Binder edits against a Mesobacillus DUF7878 protein

The target is a DUF7878 domain-containing protein from Mesobacillus.

Target sequence: MFFNEQYILLLELGIALKKWLQKIKLNDIESFEYITMDDDEGPLLEFIYTNNGWGIYSRWQEFEFQKSIPIEILIEAIEYFLSDLQEQLLSAYNLRLTDYL

Starting binder sequence: SERERERERRREIIRERRREAEEEAEEAEREAREDDPERARAFRAAYKLFVIISFVELIIVEADDDFDDEEFERMLEASRRRFDRRLEAIAN

Predicted structure:
């Protein structure tokens, strides 16, 4: 199947999240911004570090979520997403995220 | 625990909906690919945005112990409606 454009989009996000998570686990605290080459309107997804915890923002979100969350919750959600993504990439395309880090 | 099982069920619902949206976007992209590559790219971009929204939904499910079933359904309906409207706009 010639059709790997969908996996490229998922892979790009997965790589960005995994790289950022590695920094967080080494206590290198910085905000996260996910920007793609095919979108010039700014970040699609942001994790903003504040005194009250982490704010989560997305340009396309219609449901408001105003809570700051602890980093542990954010890590758990990212690891769940990456695990699901890795399963999908391996199953559908025989690819591993670690091959692109 | 009961709360952990509820979060797992909600995560699974979000995952299944994401996979359904993926299939729909892939079909639309495939049908447009040879004759209208700009529209094919738009279908791929629409799916990317839905993946982002689905990931935000996962975070909310993990973060909010008081997030009831009605709020959960409203969140999922809002994101699906936006995706559907986007696909419709691209198709026309």
């Amino acid at each position: 199947m010639f059709f790997n454009e969908q996996y490229i989009l998922l892979l790009e996000l997965g790589i960005a999240l995994k790289k950022w998570l590695q920094k967080i686990k080494l206590n290198d605290i910085e905000s996260f911004e996910y920007i793609t080459m095919d979108d010039d309107e700014g970040p699609l997804l942001e994790f903003i570090y504040t005194n009250n915890g982490w704010g989560i923002y997305s340009r396309w979100q219609e449901f408001e979520f105003q809570k700051s969350i602890p980093i542990e919750i954010l890590i758990e959600a990212i690891e769940y997403f990456l695990s699901d993504l890795q399963e999908q990439l391996l199953s559908a395309y025989n690819l591993r995220l670690t091959d692109y880090l | 625990s009961e709360r952990e099982r509820e979060r797992e069920r909600r995560r699974e619902i979000i995952r299944e909906r994401r996979r359904e949206a993926e299939e729909e976007a892939e079909e639309a992209e495939r049908e447009a690919r040879e004759d209208d590559p700009e529209r094919a790219r738009a279908f791929r971009a629409a799916y990317k945005l839905f993946v982002i929204i689905s990931f935000v939904e996962l975070i909310i499910v993990e973060a909010d112990d008081d997030f009831d079933d009605e709020e959960f359904e409203r969140m999922l309906e809002a994101s699906r409606r936006r995706f559907d409207r986007r696909l419709e706009a691209i198709a026309n």

Every structure and binding effect here is computed, not measured.

The first mutant combines E22D and L49Q. Binder Glu22, on helix 1, hydrogen-bonds to target Gln88, and binder Leu49, on helix 2, touches target Leu44 and Trp60. Compared with the starting design, the mutant shows a predicted gain in affinity. Asp22 keeps the Gln88 bond and adds a backbone hydrogen bond to target Gln6, while Gln49 retains only Trp60. The added bond may help, though the edits are not separated. Both carry forward.

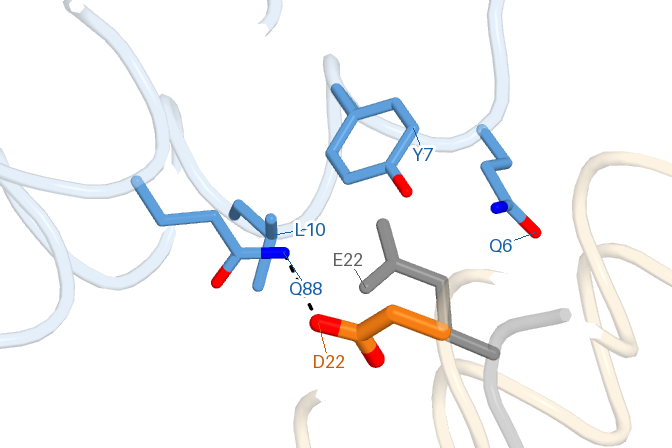
E22D near target Gln6 and Gln88, with the old side chain gray, the new one orange and target residues blue. Here and below, any dashes link polar atoms that lie close in one sampled model; a bond that most other predictions lack is treated as absent in the text.

Next come D22E and K48L. Binder Asp22 bonds to target Gln6 and Gln88; binder Lys48, on helix 2, touches target Leu9 and Leu44, hydrogen-bonds to Thr36 and forms a salt bridge with Asp38. This binder is expected to bind about as avidly as the running best. Glu22 loses Gln6, and Leu48 touches only Leu9. The edits may be neutral or may cancel, and the pair is dropped.

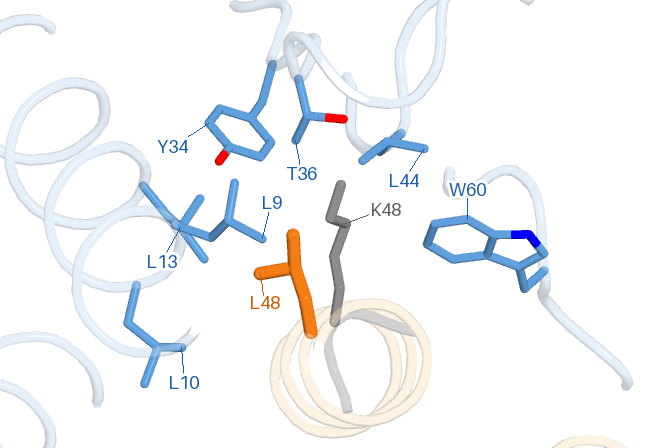
K48L among target Leu9, Thr36 and Leu44.

K48L alone replaces the same lysine, partner of target Thr36 and Asp38. In this variant, the modelled hold on the target is stronger. Leu48 rests against target Leu9, and binder Phe55 gains target Ala77. Leucine may suit this partly nonpolar patch because it avoids the cost of burying a charge. Comparison with the previous mutant also favors Asp over Glu at binder position 22. K48L is kept.

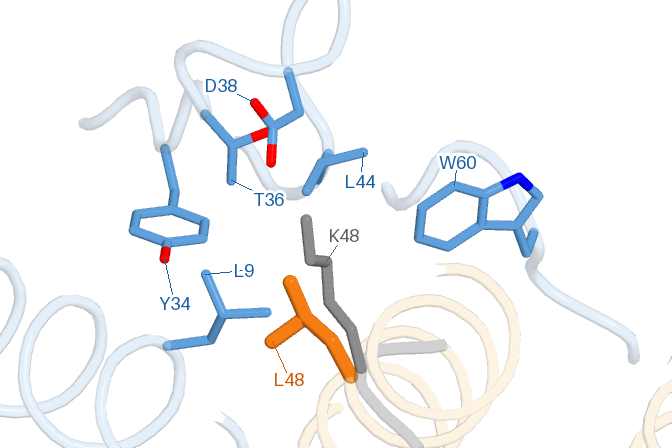
K48L beside target Leu9, Thr36 and Asp38.

E26R reverses the charge of a binder helix 1 residue that hydrogen-bonds to target Tyr93. Per the model, binding moves neither up nor down. Arg26 lies against target Gln6 and Tyr93, while binder Asp22 loses a bond to Gln6, apparently an even trade. The running best stands.

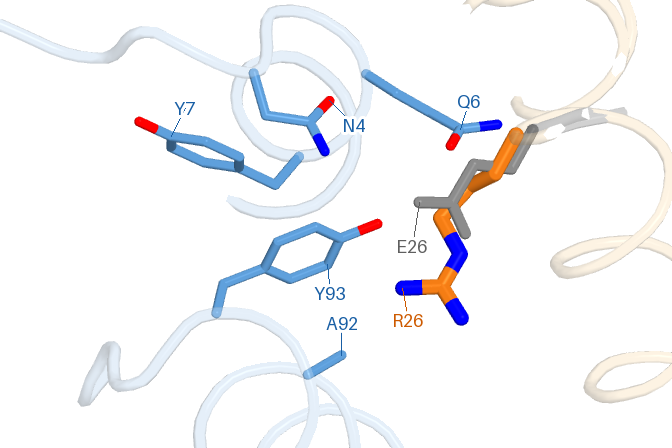
E26R near target Gln6 and Tyr93.

R18L, D22M and I60V come together. Binder Arg18, on helix 1, forms a salt bridge with target Asp84 and bonds to Gln88; binder Asp22 bonds to target Gln6, Tyr7 and Gln88; binder Ile60 touches target Phe65. Against the running best, the mutant shows a large predicted loss of affinity. Leu18 has no steady partner, Met22 merely touches Gln88, and Val60 meets target Phe63 and Phe65. Binder Arg19 also lets go of Asp84 and Gln88, so collapse of this polar network is the likely cause. All are discarded.

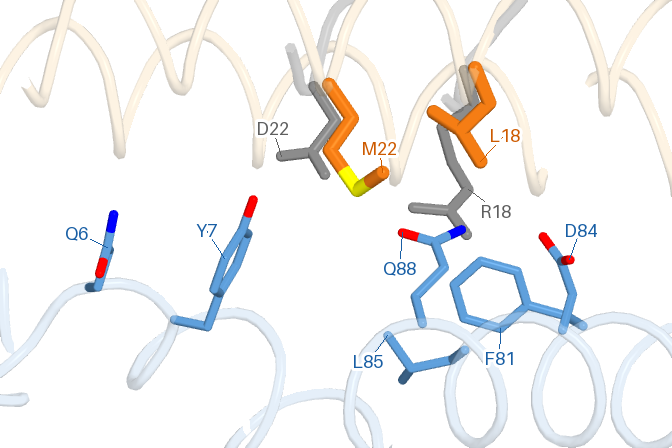
D22M and R18L with target Gln6, Asp84 and Gln88.

R44I, L48V and F55Y all alter binder helix 2. Arg44 pairs with target Glu5 and touches Gln6, Leu48 meets target Leu9, and Phe55 sits among target Leu45, Phe47, Ala77, Ile78 and Phe81. This binder is predicted to bind far less avidly than the running best. Its placement shifts: Ile44 grazes target Ile73, Val48 moves to target Ile69, Ile73 and Ala77, and Tyr55 hydrogen-bonds to target Gln61. A hydroxyl may be unwelcome in the original nonpolar pocket, but no edit is isolated. None is kept.

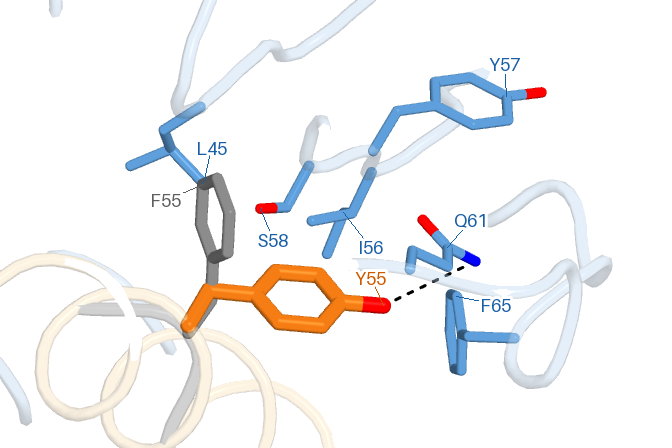
F55Y near target Leu45, Ile56 and Gln61, with the old binder laid onto the new pose.

The next mutant carries R30E and I53M. Binder Arg30 has no steady target contact, and binder Ile53 leans on target Trp60. The computed hold on the target is essentially unchanged. Glu30 stays unengaged and Met53 still meets Trp60, suggesting that either nonpolar side chain serves. Neither edit carries forward.

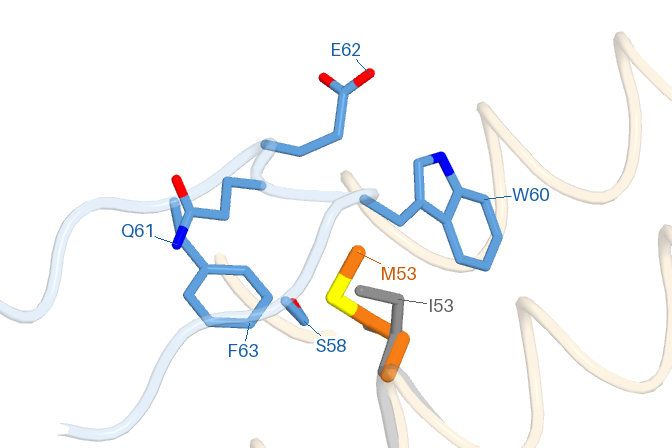
I53M beside target Trp60 and Phe63.

R18L alone replaces the binder arginine that links target Asp84 and Gln88. Modelled binding moves sharply downward from the running best. Leu18 finds no lasting contact, the binder shifts, and its Arg19 again loses Asp84 and Gln88. Arg18 probably anchors helix 1 through charge and hydrogen bonding that leucine cannot supply. The edit is rejected.

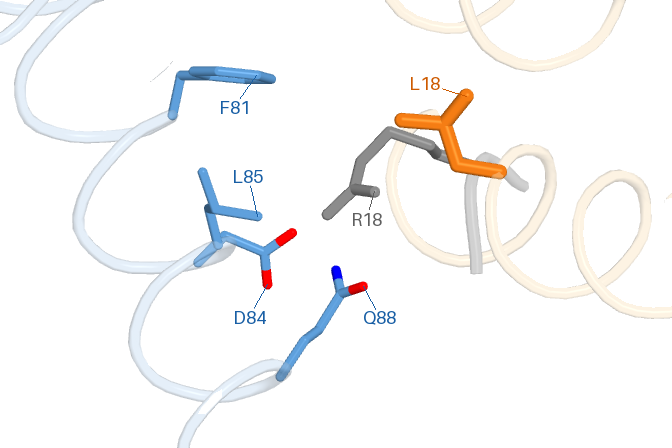
R18L facing target Asp84 and Gln88.

R30E alone changes a binder helix 1 residue with no steady target partner. Compared with the running best, it shows no real change in predicted affinity. Glu30 is equally unengaged, which likely explains why its charge matters little. Arg30 stays.

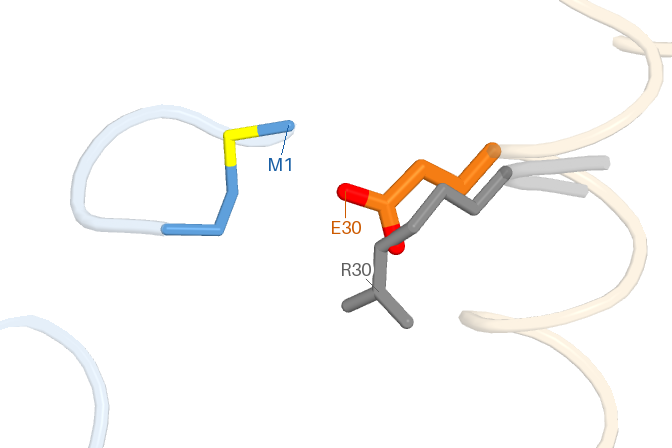
R30E with target Met1.

F67L edits a binder loop residue that touches target Phe63. The mutant is expected to bind about as avidly as the running best. Leu67 keeps the contact, so an aromatic ring seems unnecessary here. The edit is not retained.

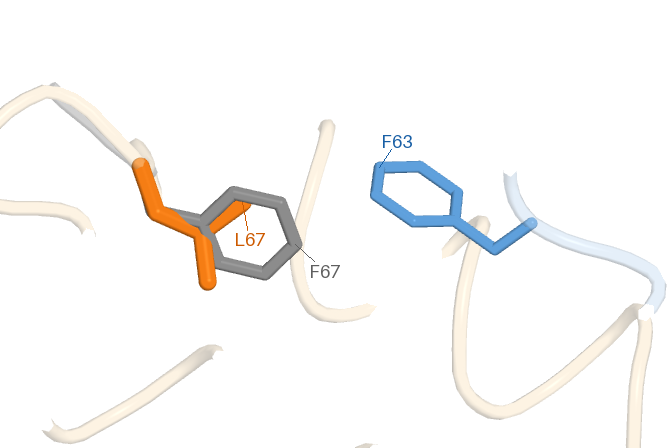
F67L beside target Phe63.

R18S, R44H and M75V span the binder's three helices. Arg18 engages target Asp84 and Gln88, Arg44 meets target Glu5 and Gln6, and Met75 touches target Phe63. In this variant, the predicted hold is far weaker. The binder cannot be placed reliably, so its new contacts are unknown. Losing Arg18 is a plausible cause, given R18L, though the other edits may contribute. All are dropped.

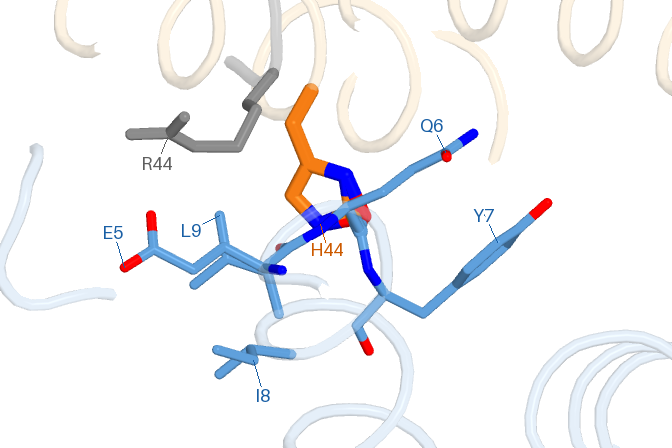
R44H with target Glu5 and Gln6.

E26Q removes the charge from the binder glutamate bonded to target Tyr93. Per the model, binding stays about level with the running best. Gln26 keeps that bond and adds a backbone hydrogen bond to target Gln6. As with E26R, charge here appears unimportant. Glu26 remains.

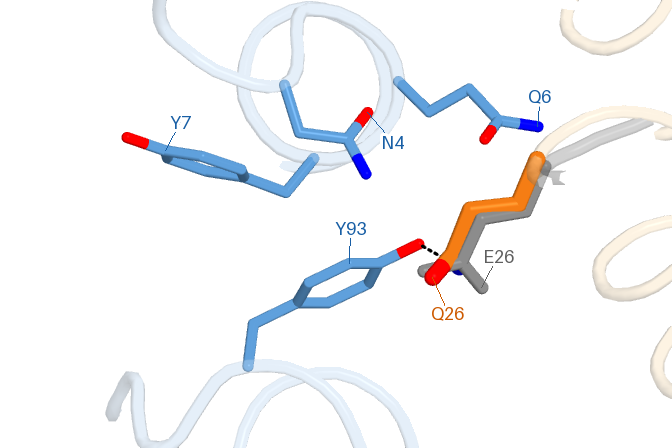
E26Q near target Gln6 and Tyr93.

R11W, F55V and D66E come next. Binder Arg11, on helix 1, touches target Tyr80; binder Phe55 occupies the nonpolar pocket around target Phe47 and Phe81; binder Asp66, in a loop, has no steady contact. Relative to the running best, the mutant shows a predicted gain in affinity. Trp11 lies across target Glu76, Ala77 and Tyr80, with a backbone hydrogen bond to Tyr80. Nearby, binder Arg7 pairs with Glu76, and binder Glu12 and Arg15 engage Tyr80. Val55 keeps only Phe81, and Glu66 remains free. The broad tryptophan ring plausibly extends the interface, but its share is not isolated. All three carry forward.

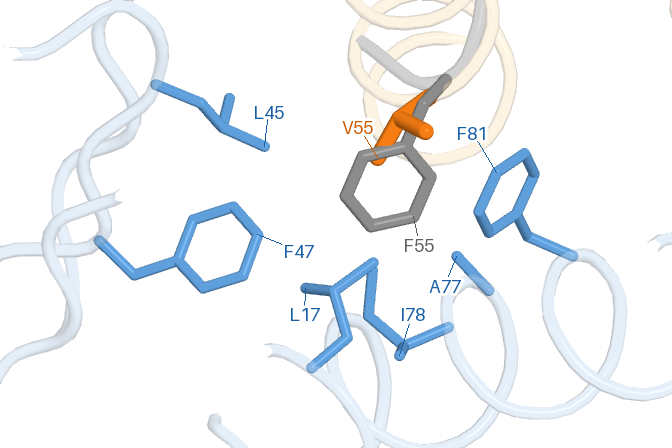
F55V among target Leu45, Phe47, Ile78 and Phe81.

V55L enlarges the binder residue touching target Phe81. This binder is predicted to bind about as avidly as the running best. Leu55 reaches target Leu17 and Ile78 as well, while binder Asp22 and Arg44 lose contacts with target Gln6. The pocket seems to tolerate nonpolar side chains of different sizes. Val55 stays.

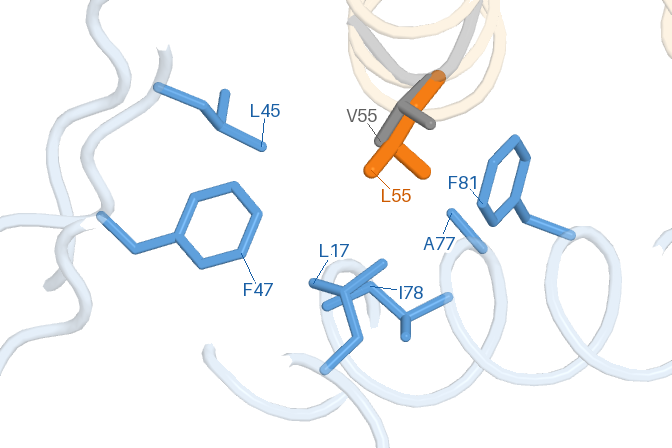
V55L among target Leu17, Ile78 and Phe81.

R44V is paired with A78I. Binder Arg44 lies against target Glu5 and Gln6, and binder Ala78, on helix 3, just brushes target Glu62. The modelled hold is about the same. Val44 adds target Leu9, and Ile78 meets target Glu62 and Phe63, while binder Arg82 loses its packing against Glu62. Arginine thus appears dispensable at binder position 44, at least in this pairing. Neither edit is kept.

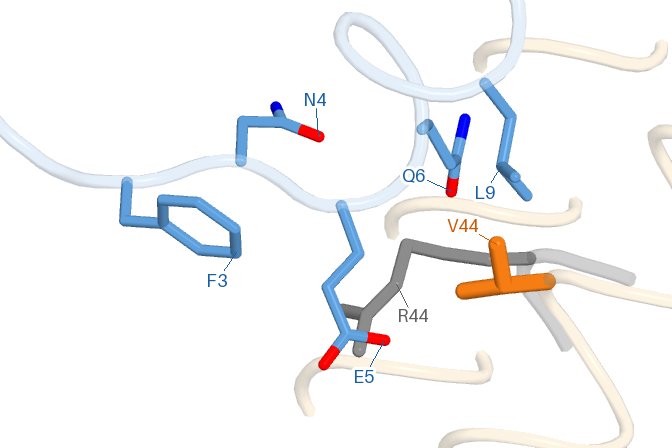
R44V near target Glu5, Gln6 and Leu9.

E29Y replaces a binder helix 1 residue lacking any steady target contact. Computed binding moves neither up nor down. Tyr29 hydrogen-bonds to the backbone of target Asn4 and touches Glu5, which binder Arg44 gives up, so one contact may simply replace another. The running best stands.

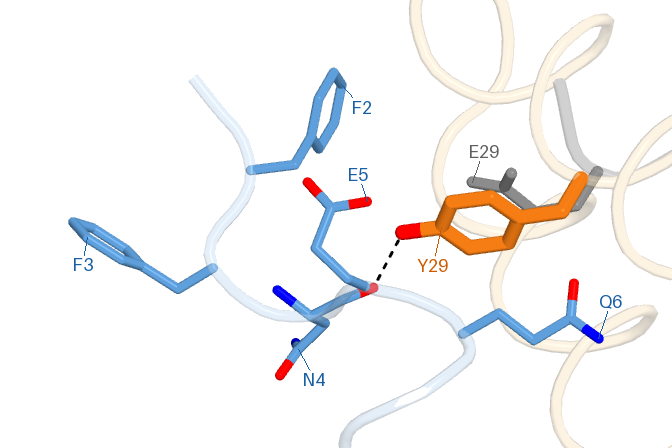
E29Y beside target Asn4 and Glu5.

L58T edits a binder helix 2 residue resting against target Tyr80 and Phe81. Compared with the running best, predicted affinity is about unchanged. Thr58 touches target Ala77 instead, and binder helix 1 loses contacts with target Tyr80 and Gln88. The contacts do not explain why this costs so little. Leu58 stays.

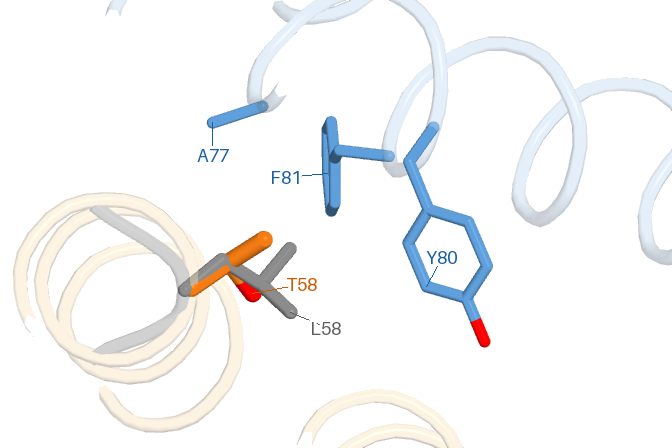
L58T with target Ala77, Tyr80 and Phe81.

I52V shortens a binder helix 2 residue nestled among target Tyr34, Leu44, Leu45 and Trp60. The mutant is expected to bind about as avidly as the running best. Val52 keeps the leucines, while binder Leu48 picks up Tyr34 and Leu44, perhaps compensating. The edit is not adopted.

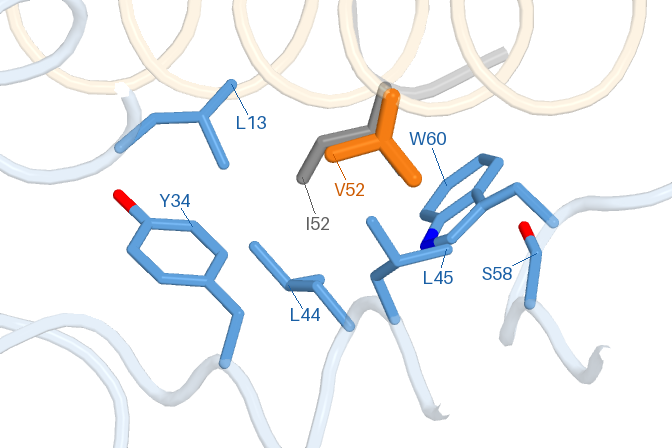
I52V among target Tyr34, Leu44, Leu45 and Trp60.

The overall best design carries R11W, E22D, K48L, L49Q, F55V and D66E. It is predicted to bind far better than the start, with a confidently modelled interface.

Final binder sequence: SERERERERRWEIIRERRREADEEAEEAEREAREDDPERARAFRAAYLQFVIISVVELIIVEADDEFDDEEFERMLEASRRRFDRRLEAIAN

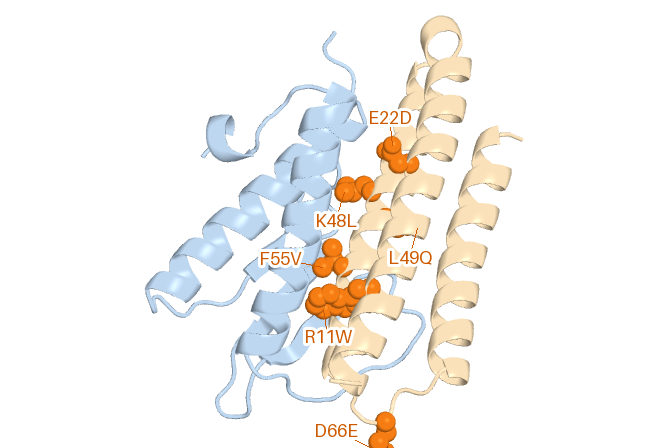
The final complex, with the target pale blue, the binder pale orange and side chains that differ from the start as orange spheres.

The predictions favor a polar anchor on binder helix 1 beside a largely nonpolar face on helix 2. Arg18 is the clearest requirement, joining binder Arg19 against target Asp84 and Gln88. At binder position 22, Asp is preferred to Glu and links target Gln6 and Gln88. Binder Trp11 against target Tyr80 belongs to a favorable combination, though it is untested alone.

On binder helix 2, the predictions favor Leu over Lys at 48, next to target Leu9. Nonpolar side chains at binder positions 52, 53 and 55 cover target Leu44, Leu45, Trp60 and Phe81, with some freedom in size. Binder Val51 and Ile59 extend that face, and binder Arg82 and Arg85 pair with target Glu62, but none of these is varied. The edits tried at binder positions 26, 29, 30 and 67 offer no predicted benefit. The main thing to avoid is stripping the polar anchor from helix 1, along with the combination of R44I, L48V and F55Y, which displaces the modelled binder.